The target is pyridoxamine 5'-phosphate oxidase from Streptomyces.

Target sequence: MLENDAIRILDRLECLRLLAEVPLGRVVYTRQALPAVLPVNFFLDEDDSVLLYTSAVSDLVQAIDGAVVAFEADEFSAATRSGWSVVVTGRAGVVAEPAEHERLSQSGPHSWMPVRDGVFVRIESELVTGREIAGTRTAG

Starting nanobody, numbered sequentially along the chain: QVQLVETGGGLVQPGGSLRLSCTASGFTSIYNAMTWYRQAPGKQRELVAVIYPRTGRTSYTDSVRGRFTISRDNTKNMVYLQMNSLKPEDTAVYYCNVQQYSSWGQGTQVTVSS

This is the structural model for those sequences.
Amino acid sequence: MLENDAIRILDRLECLRLLAEVPLGRVVYTRQALPAVLPVNFFLDEDDSVLLYTSAVSDLVQAIDGAVVAFEADEFSAATRSGWSVVVTGRAGVVAEPAEHERLSQSGPHSWMPVRDGVFVRIESELVTGREIAGTRTAG
Amino acid sequence: QVQLVETGGGLVQPGGSLRLSCTASGFTSIYNAMTWYRQAPGKQRELVAVIYPRTGRTSYTDSVRGRFTISRDNTKNMVYLQMNSLKPEDTAVYYCNVQQYSSWGQGTQVTVSS
């Protein structure tokens, strides 16, 4: 039996709905010509872009502002051997407009660590892809 | 070693304006975020503003947002802080810095007093 016998390709709307169900993902980016991966808290904005909030002086923000990155989130159950993964690929950018910063501050995501003078970074949802793996039923 | 020289501080009345300048020498700053920090007597140094290298986008601490503007002149390797609507709580020594380096200049004193 091949592992991908139960793989289903997800459409965009399905992917975005699943992203809204988890609090954490990973930014995948290029730093000095090498791949880098950093776990982050995130939030989806009304336009389906991915929002991060982190230190304004972090190496992450300096590296990704103005660059194309990937963002991945997933949820898998070892018990059922099932789950999903979603990848968003798009341009990342610092939210510089004061009105947008204020709007996001009132409803937006926050880092795991307190960050008083953080910055929001938006990853455009230019390409959204996802897969679901159906597994063994545990209830029955 | 990066050498940073801050200028433009002074005494100003509440509501006034000042423009600080930072000259970076010995190294190029166009590939790194440039920052302004400030330190009031008896307080920890705090971030004021950041300008990012690739896009020139900016970020500010909440207490100065809308009043201060960080900018950069790539041809002169200079960074500026335009400070408008100054308040007594803005009184501090202001420092520029290069992200990812532990480089500090002497700073420039800003005093806002009536």

All structures and effects on binding described here come from computer prediction, not from experiment.

## Round 1: Thr55Tyr

In the binder's CDR2, Thr55 hydrogen bonds to target Asp65 and rests against it. What does Thr55Tyr do?

Result: The variant is expected to be a much weaker binder, and it cannot be placed reliably on the target. Tyrosine keeps a hydroxyl but holds it much farther out, probably beyond the position that suits Asp65.

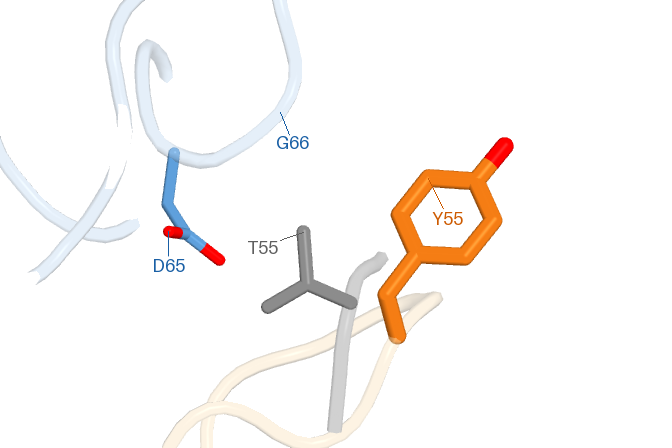
Thr55Tyr is overlaid on the earlier pose near target Asp65 and Gly66, with the old side chain gray, the new one orange and target residues blue. The close-ups each come from a single predicted structure, whose polar contacts are dashed; some don't hold up in repeat predictions, and the text doesn't count them.

## Round 2: Gln100Asn

Gln100, in CDR3, touches target Asp59 and forms a hydrogen bond with it. How does Gln100Asn compare?

Result: This substitution is expected to reduce affinity sharply, and no dependable binding pose emerges. Asparagine has the same amide on a chain one carbon shorter, so it may fall short of Asp59.

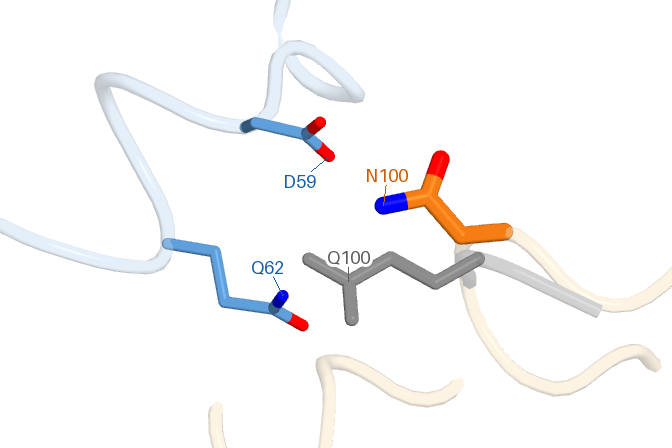
Gln100Asn is shown on the earlier pose with target Asp59 and Gln62.

## Round 3: Arg54Gln

Arg54 in CDR2 hydrogen bonds to the target's backbone at Ala63 and Asp65 and lies against Gly66. What follows from Arg54Gln?

Result: A far weaker binder is expected, with an uncertain position on the target. Arginine's long side chain ends in several hydrogen bond donors, and the shorter, neutral glutamine probably cannot serve both backbone sites.

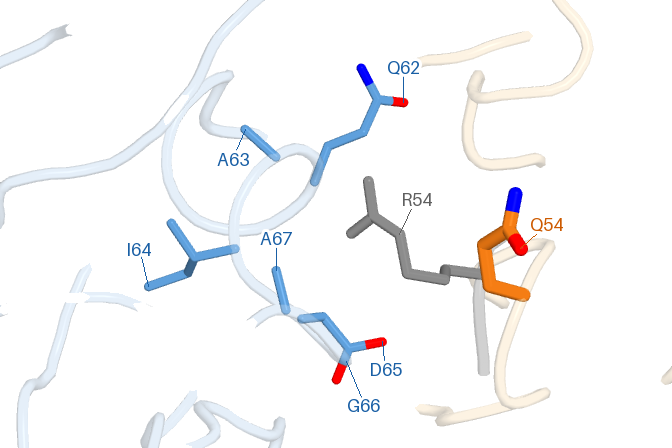
Arg54Gln is superimposed on the earlier pose beside target residues Gln62 to Ala67.

## Round 4: Ala33Ile

The backbone of Ala33, in CDR1, hydrogen bonds to target Gln62. What is the effect of Ala33Ile?

Result: Affinity is expected to fall steeply, and the complex is no longer predicted with confidence. Isoleucine has the same backbone groups, so the likely trouble is bulk that keeps Gln62 from approaching them.

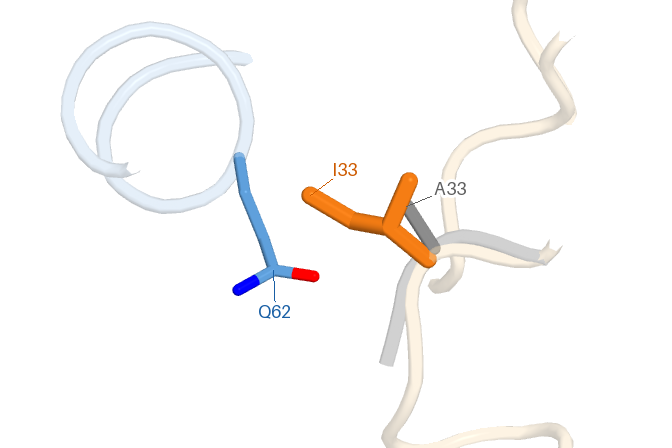
Ala33Ile appears on the earlier pose next to target Gln62.

## Round 5: Ala33Leu

Ala33Leu replaces the same alanine, whose backbone bonds to target Gln62, with a side chain that branches farther out than isoleucine's. How does it fare?

Result: It too is expected to be a much weaker binder, with no reliable pose. Moving the branch does not help, which suggests that there is little room here for a large side chain.

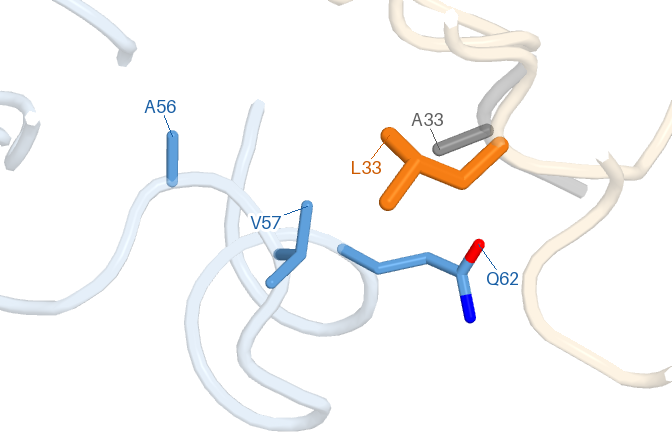
Ala33Leu is laid over the earlier pose with target Ala56, Val57 and Gln62.

## Round 6: Tyr31Trp

Tyr31 in CDR1 only grazes target Gln62. What happens with Tyr31Trp?

Result: The substitution is expected to enhance affinity, and this variant becomes the best design so far. Trp31 still makes only glancing contact with Gln62, while the binder's framework residue Leu47 gains a contact with target Asp117. The contacts at position 31 do not explain the improvement, which may be indirect.

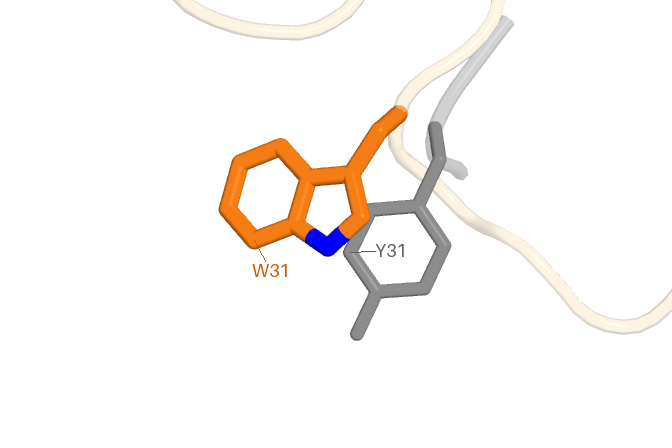
Tyr31Trp is shown with no target residue close enough to draw.

## Round 7: Arg57Met

In the best design so far, now carrying Trp31, CDR2 residue Arg57 forms a salt bridge with target Asp65 and lies against Val94 and Ala96. What does Arg57Met do?

Result: It is expected to reduce affinity greatly, leaving the binding pose unresolved. Methionine could plausibly cover the nonpolar residues, but it has no charge to pair with Asp65. Loss of the salt bridge is the likely cause.

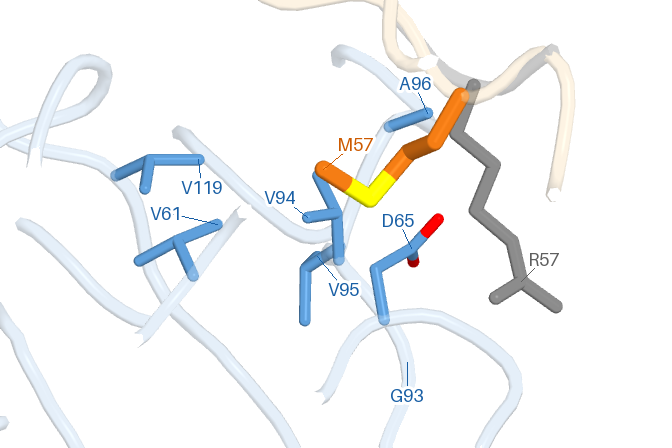
Arg57Met is overlaid on the earlier pose among target residues including Asp65, Val94 and Ala96.

## Round 8: Arg54Tyr

Binder Arg54 touches target Gly66 and bonds to the backbone of Ala63 and Asp65. How does Arg54Tyr change the prediction?

Result: This variant is expected to be a far weaker binder and has no trustworthy placement. Tyrosine is large, but its rigid ring and single hydroxyl probably cannot reproduce arginine's hydrogen bonds, any more than glutamine can.

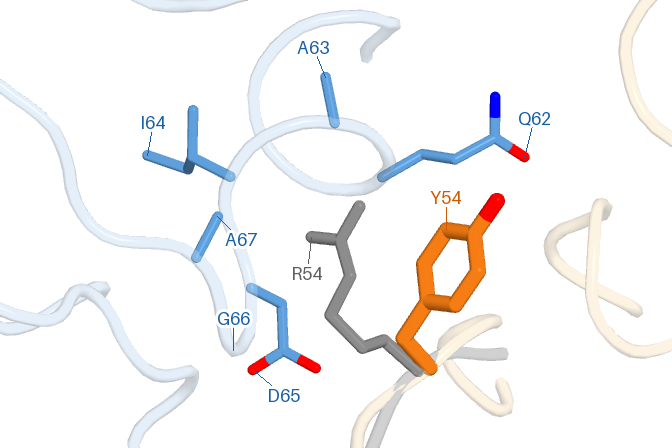
Arg54Tyr is set on the earlier pose beside target residues Gln62 to Ala67.

## Round 9: Tyr52Phe

Tyr52 in CDR2 hydrogen bonds to the backbone of target Ala56 and nestles against Val61, Gln62 and Val94. What comes of Tyr52Phe?

Result: A large reduction in affinity is expected, and the prediction settles on no clear pose. Phenylalanine lacks only the hydroxyl, which points to the bond with Ala56 as an important anchor.

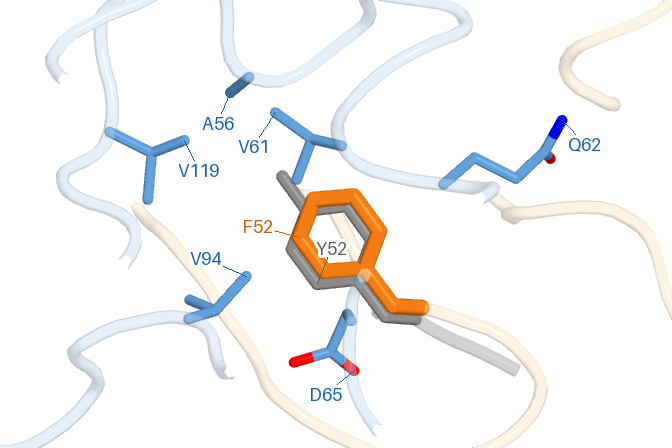
Tyr52Phe is shown on the earlier pose with target residues including Ala56, Val61, Gln62 and Val94.

## Round 10: Val50Leu

The binder's Val50, in CDR2, sits against target Ala56. What is the outcome of Val50Leu?

Result: The variant is expected to be a much weaker binder, and its docking is uncertain. Both residues are hydrophobic, so the likely problem is shape: the longer leucine may crowd a spot that valine already fills.

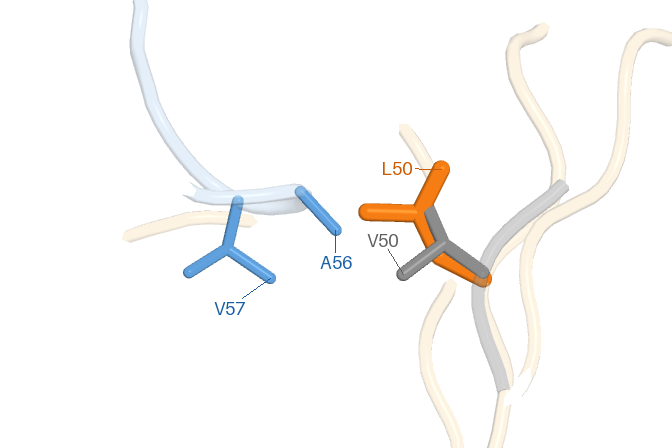
Val50Leu is superimposed on the earlier pose near target Ala56 and Val57.

## Round 11: Arg54Thr

Arg54Thr puts a small polar residue in place of the arginine that contacts target Gly66 and bonds to the backbone of Ala63 and Asp65. How does it compare with the best design so far?

Result: It is expected to reduce affinity severely, again without a credible pose. Threonine is probably too short to reach those backbone groups. All three replacements lack arginine's combination of reach, charge and multiple donors.

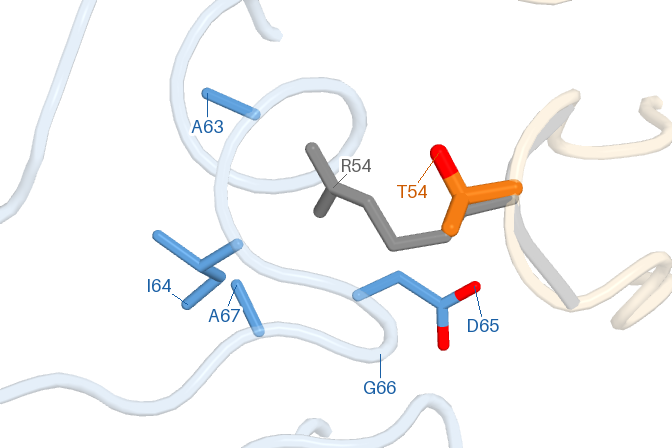
Arg54Thr appears on the earlier pose beside target residues Ala63 to Ala67.

## Round 12: Thr55Gln

Binder Thr55 lies against target Asp65 and hydrogen bonds to it. What does Thr55Gln bring?

Result: A much weaker binder is expected. Gln55 rests on target Gly66 and loses the bond to Asp65. Elsewhere, binder Pro53 gains contact with Gln62, and binder Arg57 packs more closely with Asp65 but leaves Ala96. Like tyrosine, glutamine probably carries its polar group too far out to stand in for threonine's hydroxyl.

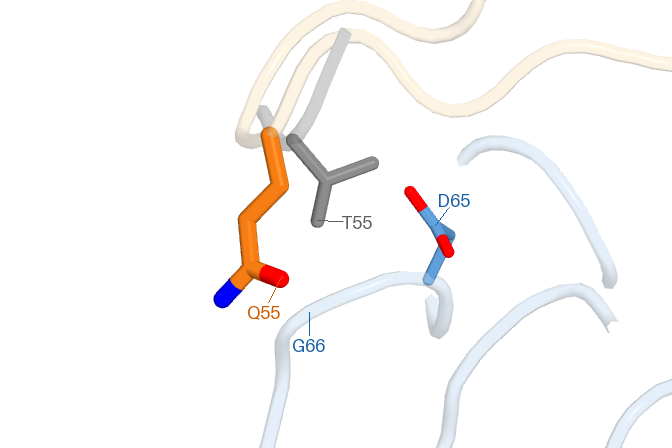
Thr55Gln is shown with target Asp65 and Gly66.

## Round 13: Tyr52Leu

Binder Tyr52 contacts target Val61, Gln62 and Val94 and bonds to the backbone of Ala56. How does Tyr52Leu perform?

Result: Affinity is expected to drop sharply, and the binder cannot be positioned with confidence. Leucine might suit the valines, but like phenylalanine it has no hydroxyl for Ala56, and it also gives up the flat ring.

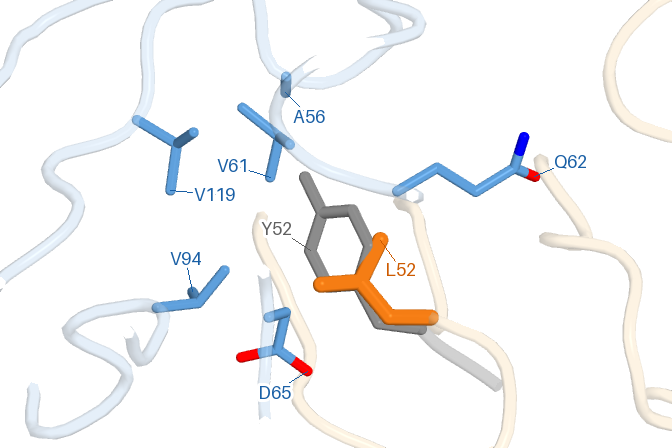
Tyr52Leu is laid over the earlier pose with target residues including Ala56, Val61, Gln62 and Val94.

## Round 14: Ser59Trp

Ser59 in the binder's CDR2 touches target Val119. What is the effect of Ser59Trp?

Result: This variant is expected to be a stronger binder and becomes the best design so far. Trp59 keeps the Val119 contact, extends to target Ala56 and Asp117, and hydrogen bonds to the backbone of Gly118. The indole probably covers surface that serine leaves open, with its ring NH supplying the new bond.

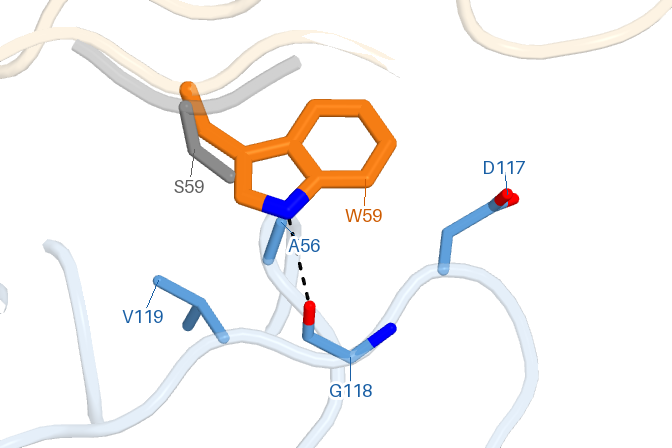
Ser59Trp is shown with target Ala56, Asp117, Gly118 and Val119.

## Round 15: Tyr52Val

With Trp31 and Trp59 in place, binder Tyr52 still bonds to the backbone of target Ala56 and touches Val61, Gln62 and Val94. What happens with Tyr52Val?

Result: The substitution is expected to reduce affinity greatly, and no convincing pose is found. Valine's side chain cannot hydrogen bond and likely leaves a gap. The missing hydroxyl is common to all three replacements here.

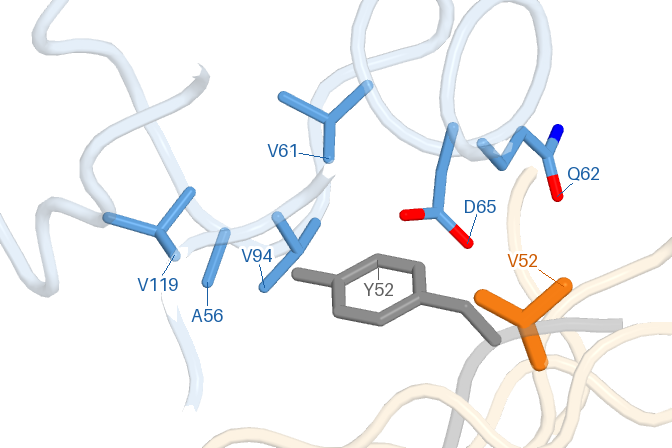
Tyr52Val is overlaid on the earlier pose with target residues including Ala56, Val61, Gln62 and Val94.

## Round 16: Thr58Ser

Thr58 in CDR2 just brushes target Val94 and Ala96. What does Thr58Ser do?

Result: Affinity is expected to stay about the same, so the substitution is not carried forward. Ser58 makes the same faint contacts, which suggests that threonine's extra methyl group contributes little.

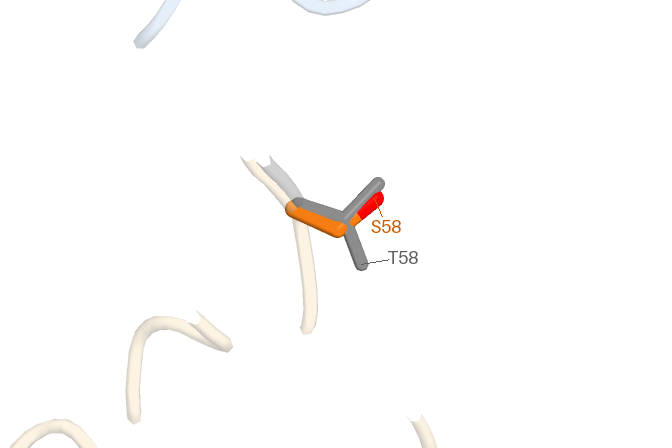
Thr58Ser is shown with no target residue near enough to draw.

## The final design

The best design overall is Tyr31Trp + Ser59Trp, from round 14. Its interface is predicted with confidence, and it is expected to be a much stronger binder than the starting nanobody.

Final sequence: QVQLVETGGGLVQPGGSLRLSCTASGFTSIWNAMTWYRQAPGKQRELVAVIYPRTGRTWYTDSVRGRFTISRDNTKNMVYLQMNSLKPEDTAVYYCNVQQYSSWGQGTQVTVSS

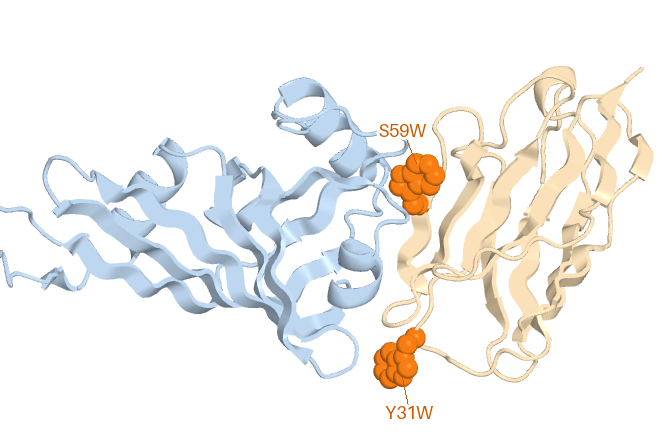
The final complex is shown with the target pale blue, the binder pale orange and the side chains that differ from the start as orange spheres.

## What this target wants from a binder

The predictions favor a closely fitted polar network from CDR2. Around target Asp65, the binder needs arginine at 54 for backbone hydrogen bonds, a short hydroxyl-bearing threonine at 55 and a positively charged arginine at 57 for the salt bridge. At binder position 52 they favor tyrosine, with its ring against target Val61, Gln62 and Val94 and its hydroxyl on the backbone of Ala56.

In CDR3, glutamine at 100 is preferred for reaching target Asp59. Binder Gln99 bonds to the backbone of target Val57 and Ser58, while framework Leu47 touches Val57 and Asp117 and framework Arg65 touches His101. These three binder positions are not varied, so their requirements remain open.

Added bulk is favored at binder position 59, where tryptophan covers target Ala56, Asp117 and Val119 and bonds to Gly118. Tryptophan is also favored at 31, for reasons the contacts leave unclear, and position 58 accepts serine or threonine.

The predictions argue against enlarging binder Ala33 or Val50, lengthening Thr55, shortening Gln100, removing the hydroxyl of Tyr52 or replacing Arg54 or Arg57 with neutral residues. At these closely fitted positions, even a chemically conservative substitution can be expected to reduce affinity sharply.